Side-chain replacements in a minibinder against XerC

The starting design was a 92-residue helical minibinder, modelled with its second helix lying across the core-binding domain of the tyrosine recombinase XerC from Mannheimia succiniciproducens. All structures here were computed, and every outcome came from comparing predicted interfaces rather than from measurement.

Target sequence: MQTYLQKYWNYLRNERQVSSYTLTNYQRQMDAVMKILQENDIQNWRQVSPSVVRFILAQSKKSGLHEKSLALRLSALRQFLAFLV

Starting binder sequence: SNEKQFNEFIKKLKKAEGISDTLINNIIELFVKVGEVLFNAIGDAEKAIEKYEQAIKVAEVMIAKTSPSRPEPKKKLEKAKTDTEAKLAEAQ

Predicted starting complex, target first:
């Protein structure tokens, strides 16, 4: 899973040329997503399904994430999955 | 994010071959879930409408690309579209 994330960070930095502030925010959100996946023995992006997406949402709500941060986390995951297309 | 990025993604979808059904369903689900958070928790109906419209557009592109010989993936996309259209109507 980390190999695809590293390719994505390079893409955001080099091709999209997003600010370091934007990149850091996306990395924080994806680090949190990775923790949830790893704690549930999900080791491959192919194992992520709509039910897993809903689980990530539920776990994020349970941890008390603020609504705007919740929207950011879901958007960060969506943009990463769009990159994998 | 912005309209330019979404339009670039749609162009990529139209050209791509062999897109995983699971991957595309995840992307549609995430557009819908972002829209739901915007509408229900944040109270930003205008941005929620935008996300629902984006989810519908993705579903439409993928429906058009799905062979008639593959009815189950197509039916899932059609249901996601119809369900999202109901959410869009509620936000308007």
């Amino acid at each position: 899973m980390q190999t695809y994330l590293q390719k994505y960070w390079n893409y955001l930095r080099n091709e999209r040329q997003v600010s370091s502030y934007t990149l850091t925010n996306y990395q924080r959100q994806m680090d949190a997503v990775m923790k949830i996946l790893q704690e549930n023995d999900i080791q491959n992006w192919r194992q992520v399904s709509p039910s897993v997406v809903r689980f990530i949402l539920a776990q994020s709500k349970k941890s008390g994430l603020h609504e705007k941060s919740l929207a950011l986390r879901l958007s960060a995951l969506r943009q990463f999955l769009a990159f994998l297309v | 994010s912005n309209e330019k990025q979404f339009n670039e993604f749609i162009k990529k979808l139209k050209k791509a071959e062999g897109i995983s059904d699971t991957l595309i369903n995840n992307i549609i689900e995430l557009f819908v879930k972002v829209g739901e958070v915007l509408f229900n928790a944040i109270g930003d109906a205008e941005k929620a409408i935008e996300k629902y419209e984006q989810a519908i557009k993705v579903a439409e592109v993928m429906i058009a690309k799905t062979s008639p010989s593959r009815p189950e993936p197509k039916k899932k996309l059609e249901k996601a579209k119809t369900d999202t259209e109901a959410k869009l109507a509620e936000a308007q």

In the middle of helix 2, binder L30 rested against target V53, L74, L77 and R78. On one side, binder F9, K12, I19, L23 and I27 gathered around a nonpolar patch formed by target L81, A82, L84 and V85, while binder N26 hydrogen-bonded to the backbone of target V48. On the other, binder V34, V37, A41 and I42 followed the target helix that runs from E67 through L74. Binder E29 formed a salt bridge with target R54, and binder K51, on helix 3, lay near the similarly charged target R78.

Each variant was made from the best design so far, called the template. Replacements always refer to binder positions.

Variant 1. The L23F/K33E form of the binder was predicted to grip the target far less tightly than the starting design. Binder L23 had fitted against target L81, L84 and V85, and binder K33 against target R54 and L57. The variant could not be placed reliably, so its contacts were unknown. A ring may have crowded the nonpolar patch, or the charge reversal may have been costly, but the pairing left this unresolved.

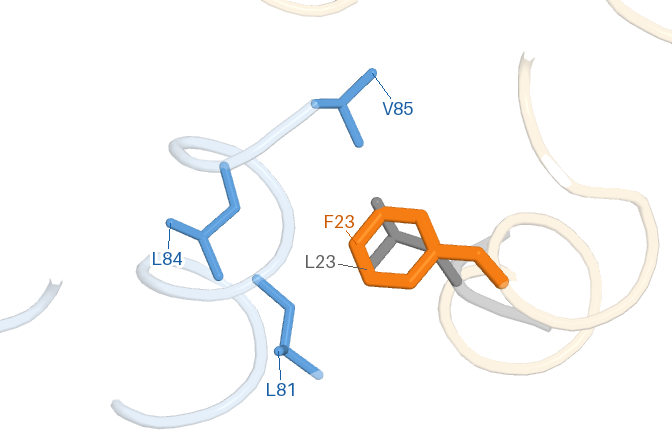
L23F beside target L81, L84 and V85, with the old side chain in gray, the new one in orange and target residues in blue. These views use one predicted model apiece and draw its polar contacts as dashes; some don't hold up in repeat predictions, and the text doesn't count them.

Variant 2. Predicted affinity after E29A/A41N stood far above that of the starting design, and this variant became the template. Binder position 29 gave up its salt bridge with target R54, and the alanine settled against target P50. Binder N41 touched target E67, as A41 had. Elsewhere, binder K12 and N26 gained hydrogen bonds to the backbone of target V85 and R46 respectively, and binder T22 met target R46, although N26 left target S49. A small side chain at 29 may have let the helix seat better, but either replacement could have supplied the gain.

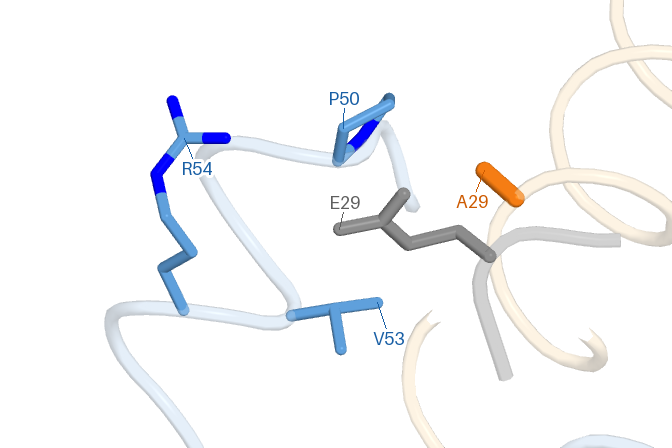
E29A with target P50, V53 and R54.

Variant 3. Under N26Q/V37A, the modelled affinity moved sharply downward. The longer glutamine kept the hydrogen bonds to the backbone of target R46 and V48 and added one to W45. However, binder V37 had lain against target L57 and A71, and alanine only grazed A71. Binder L30 also lost target L74, and binder K33 came near the positive target R54. Poorer packing along the helix plausibly outweighed the added hydrogen bond.

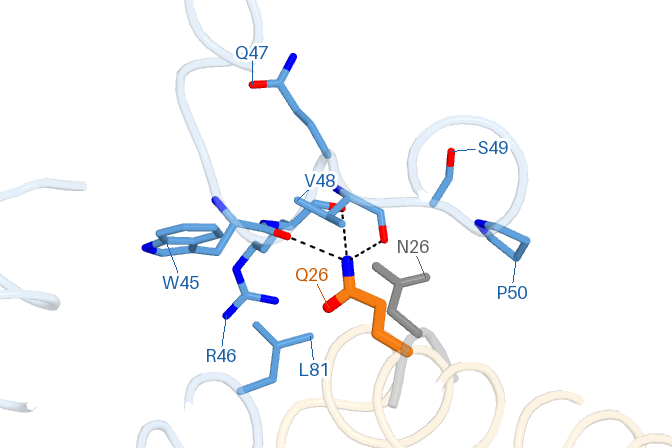
N26Q with the target stretch from W45 to P50, and L81.

Variant 4. Here T22E/I27M lowered predicted binding by a wide margin. Binder T22 had leaned on target R46, but glutamate hardly reached that arginine despite its opposite charge. Methionine at binder position 27 kept target L81 and added A82, while nearby binder L23 lost target L81 and L84. The longer side chain may have gained its contact at a neighbor's expense, though its effect could not be separated from that of T22E.

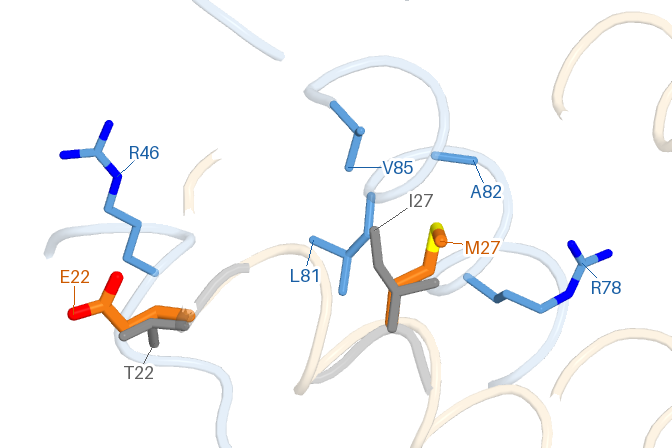
I27M and T22E with target R46, R78, L81, A82 and V85.

Variant 5. The S20I/T22Q form was computed to hold the target much less tightly. In the template, binder S20 sat in the loop before helix 2 and just brushed target R46, which binder T22 contacted more fully. No dependable pose emerged, and such modest contacts did not explain so large a loss. Serine often caps the start of a helix, so isoleucine may have disturbed the binder's own shape.

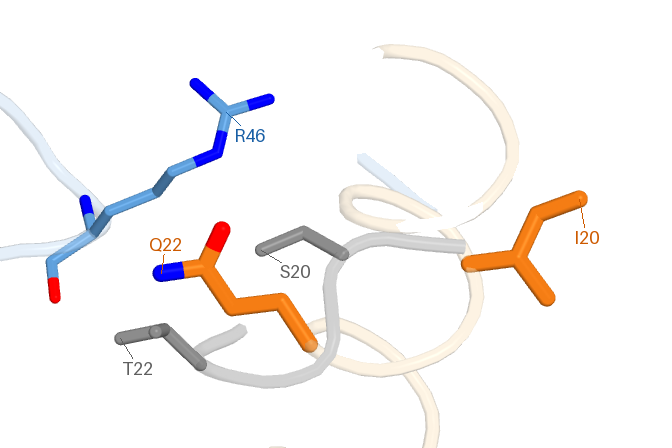
S20I and T22Q laid onto the template's pose, beside target R46.

Variant 6. Expected affinity after L30R stood far below that of the template. Binder L30 had nestled among target V53, L74, L77, R78 and L81, and with arginine there the binder had no trustworthy placement. This lone replacement probably put a long, positive side chain into a mostly hydrophobic pocket that already had an arginine at its rim.

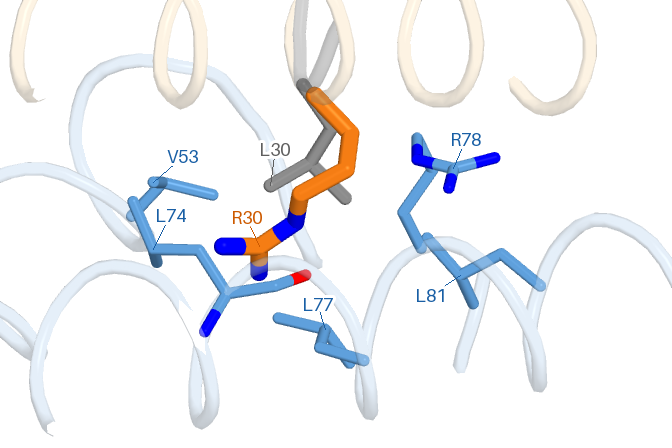
L30R laid onto the template's pose, among target V53, L74, L77, R78 and L81.

Variant 7. Under V34Y, predicted affinity dropped steeply. Binder V34 had rested on target L74, whereas tyrosine lay against target A71 and S75. Binder V37 picked up target L74 and binder N41 hydrogen-bonded to target E67, but binder L30 and I42 lost target L74 and K68 respectively. The ring seemed too bulky to fit without shifting the contacts along helix 2.

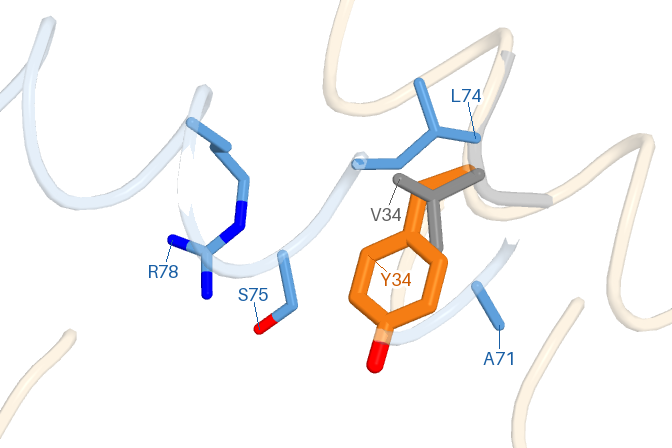
V34Y with target A71, L74, S75 and R78.

Variant 8. Here L30S greatly lowered modelled binding. The leucine's contacts with target V53, L74, L77, R78 and L81 gave way to an uncertain pose. Serine is small and polar, and probably left the pocket unfilled. Together with L30R, this suggested that the site needed a substantial nonpolar side chain.

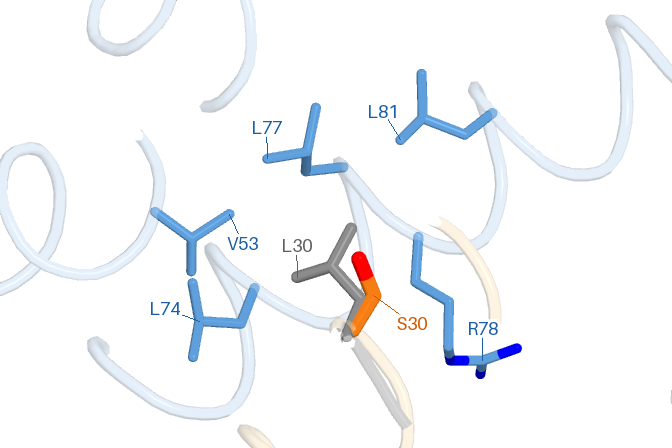
L30S superimposed on the template's pose, with target V53, L74, L77, R78 and L81.

Variant 9. The I19L/N41V form was predicted to grip far less tightly. In the binder's loop, I19 had pressed against target V85, which leucine only skimmed. Valine at binder position 41 still touched target E67. Binder K12 lost its hydrogen bonds to the backbone of target F83 and V85, and binder T22 lost target R46. These losses clustered near the loop, suggesting that isoleucine's branching mattered there, although N41V may have contributed.

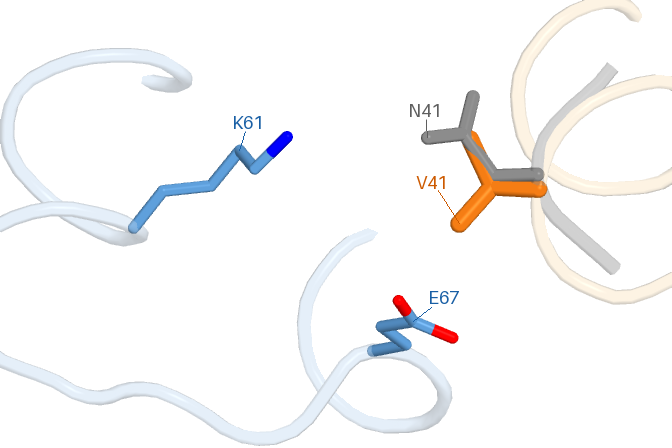
N41V with target K61 and E67.

Variant 10. Computed affinity after L30F/K51Q stood far below the template's. Glutamine removed the positive charge that binder K51 had held near target R78, which in principle should ease repulsion. Phenylalanine kept binder position 30 nonpolar but brought a rigid ring to the pocket lined by target V53, L74 and L77. With no reliable pose to inspect, crowding was only a plausible explanation, and the effect of K51Q alone remained unknown.

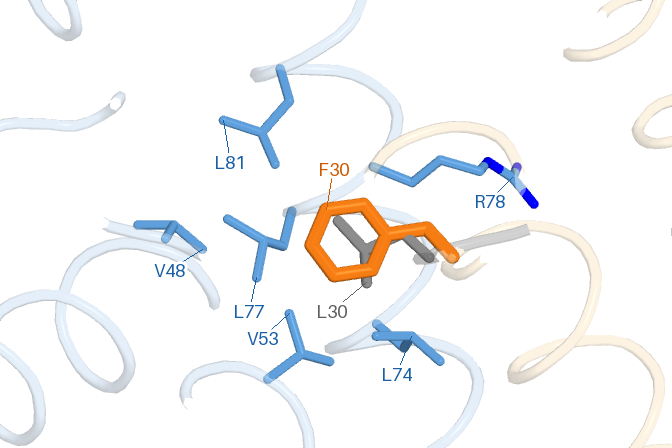
L30F with target V48, V53, L74, L77, R78 and L81.

Variant 11. Under K12I/L30F, expected affinity moved far downward, and the complex could not be modelled with confidence. Isoleucine lacks the amino group with which a lysine such as binder K12 could bond to the backbone of target F83 and V85. The pocket leucine was also gone again. A second large loss involving L30F strengthened the suspicion that the ring fitted poorly, though neither variant isolated it.

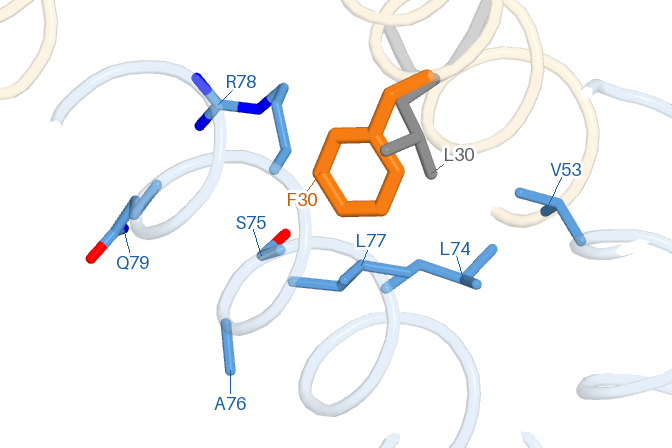
L30F laid onto the template's pose, with target V53 and L74 through Q79.

Variant 12. Here E8N/V37R lowered predicted binding severely. In the template, binder E8 formed a salt bridge with target R16, and binder V37 sat against target L57 and A71. The variant had no well-defined placement. Asparagine removed the charge needed for the bridge, and arginine brought bulk and positive charge near target K61, so either could have done harm.

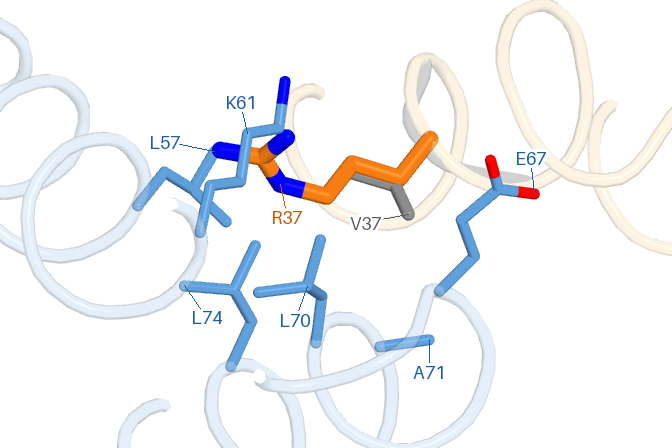
V37R laid onto the template's pose, with target L57, K61, E67, L70, A71 and L74.

Variant 13. The V34E form was predicted to grip the target more tightly, and it became the template. Glutamate kept the valine's contact with target L74, extended to S75 and R78, and formed a salt bridge with R78. Its flexible carbon stem apparently preserved the packing while its charged tip reached the arginine. Tyrosine had also reached target S75 from this position, but had given up L74 and offered no negative charge.

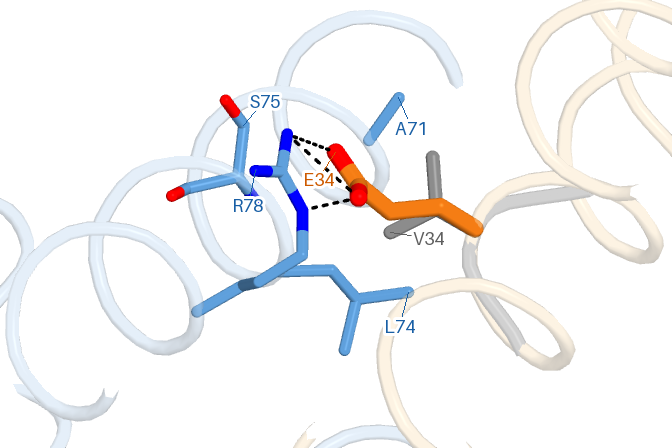
V34E with target A71, L74, S75 and R78.

Variant 14. Modelled affinity after L23M/N26T stood above that of the template, and both replacements were carried forward. Threonine at binder position 26 lost the hydrogen bond to the backbone of target R46, kept the one to V48, and fitted against target V48, S49 and L81. Binder M23 touched only target L84, where leucine had also reached L81 and V85. Binder T22 and K33 gained target S49 and R54 respectively, while binder L30 lost target L81. Threonine's combination of hydroxyl and methyl groups may have suited this boundary between exposed backbone and nonpolar surface, but the credit belonged to the pair.

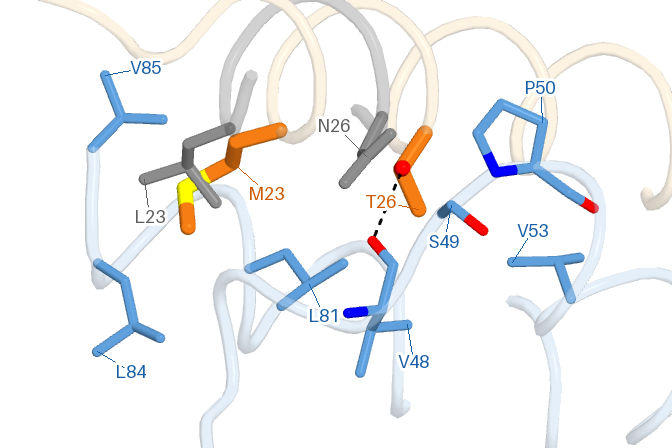
N26T and L23M with target V48, S49, P50, V53, L81, L84 and V85.

Variant 15. Under F9A/F31R, predicted affinity moved downward. Binder F9 had covered target A82 and V85, whereas alanine made no lasting contact, and binder K12 lost both its packing and its hydrogen bond with target V85. Arginine at binder position 31 still lay against target R78, as phenylalanine had, but now set like charges side by side. Lost nonpolar cover and added repulsion were both plausible costs.

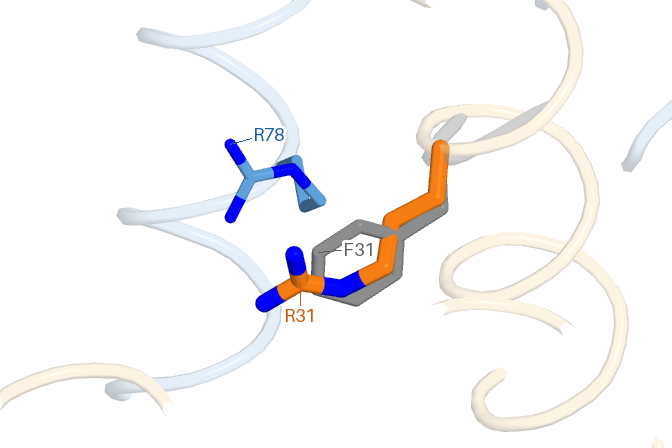
F31R beside target R78.

Variant 16. Here E8W kept computed binding roughly steady, and the template was retained. In this template binder E8 had no persistent contact with the target, and tryptophan merely brushed target Y11. The position seemed too peripheral for a large ring to bury useful surface.

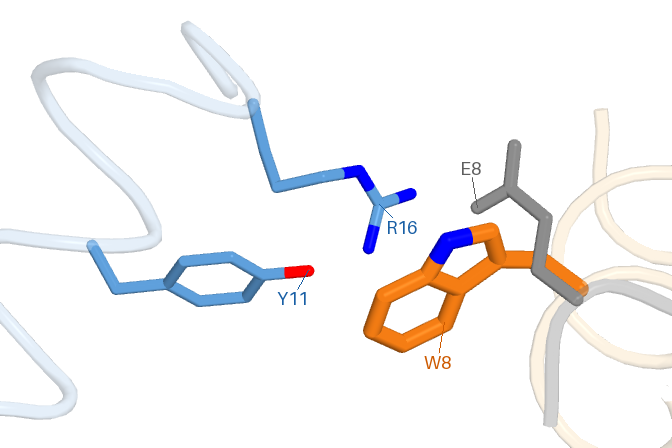
E8W with target Y11 and R16.

Variant 17. The L38Y/N41D form was expected to grip about as tightly as the template, and it was not carried forward. Binder L38 had made no consistent contact, while tyrosine reached target A71. Aspartate at binder position 41 exchanged contact with target E67 for a salt bridge with target K61, and binder K33 lost target L74. The gains and losses may have cancelled, or the new contacts may have been worth little.

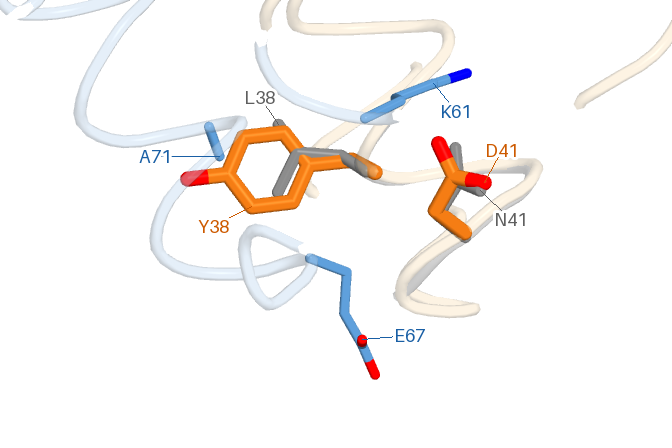
N41D and L38Y with target K61, E67 and A71.

Variant 18. Predicted affinity after K33D/V37R stood below that of the template. Binder K33 had stretched along target R54 and L74, but the short aspartate only grazed target V53, L57 and L74. Arginine at binder position 37 traded target A71 for L70 and L74 and formed a salt bridge with target E67, while approaching the positive target K61. Binder N41 gained a hydrogen bond to target E67, but binder I42 lost target E67 and K68. The new polar contacts apparently did not repay the lost packing and the repulsion.

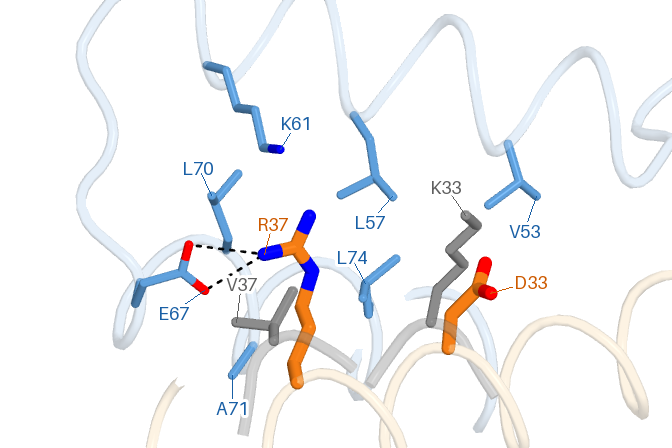
V37R and K33D with target V53, L57, K61, E67, L70, A71 and L74.

Variant 19. Under K33R/E34R, modelled affinity fell a long way, and no credible pose was found. Binder K33 had contacted target R54 and L74, while binder E34 had lain against target L74 and S75 and paired with R78. Reversing the charge at 34 probably turned that attraction into repulsion, although the bulkier head group at 33 may also have mattered.

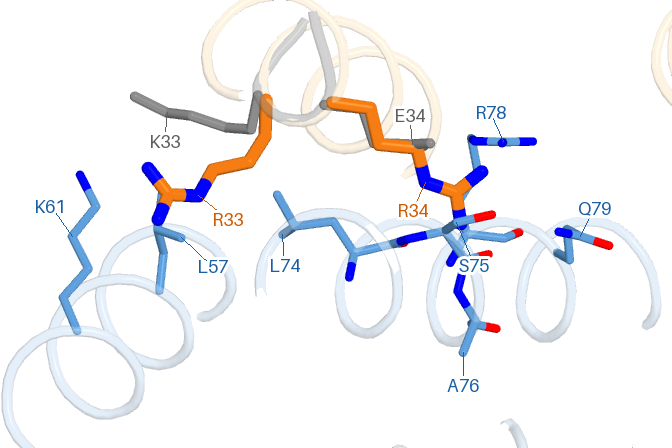
E34R and K33R laid onto the template's pose, with target L57, K61, L74, S75, A76, R78 and Q79.

The best design overall was variant 14, which carried L23M/N26T/E29A/V34E/A41N relative to the start. It was predicted to bind far better than the starting design, and its interface was modelled with confidence.

Final binder sequence: SNEKQFNEFIKKLKKAEGISDTMINTIIALFVKEGEVLFNNIGDAEKAIEKYEQAIKVAEVMIAKTSPSRPEPKKKLEKAKTDTEAKLAEAQ

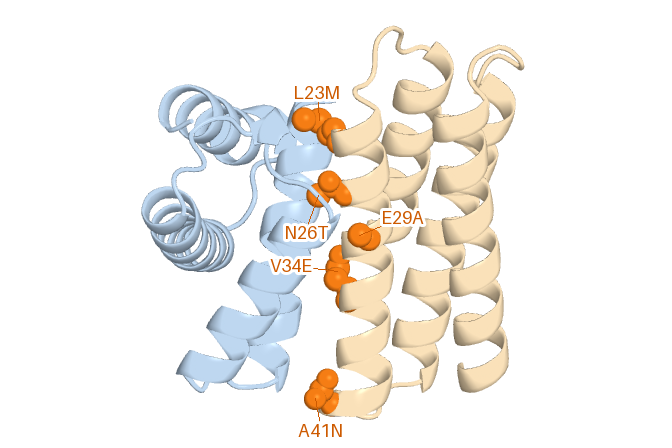
The whole final complex, with the target in pale blue, the binder in pale orange and the side chains that differ from the start as orange spheres.

Against this target, the predictions favored a helix anchored by leucine at binder position 30, in the pocket formed by target V53, L74, L77 and R78. Beside it, they favored glutamate at binder position 34, able to lie against target L74 and pair with R78. Alanine at binder position 29, facing target P50, was favored together with asparagine at 41. So was threonine at binder position 26, bonded to the backbone of target V48, together with methionine at 23.

Around that core, the best model kept binder F9, K12 and I19 gathered on target V85, binder I27 on target L81, binder F31 on target R78, a compact binder T22 and V37, and the long side chain of binder K33. Support for these was less direct, because each was changed only alongside another position.

The predictions argued against arginine, serine and probably phenylalanine at binder position 30, against tyrosine at 34, and, from paired replacements, against new positive charge at 31, 34 or 37. They also favored judging a new hydrogen bond or salt bridge by what happened around it, since several variants gained one, lost packing elsewhere and came out no better or worse.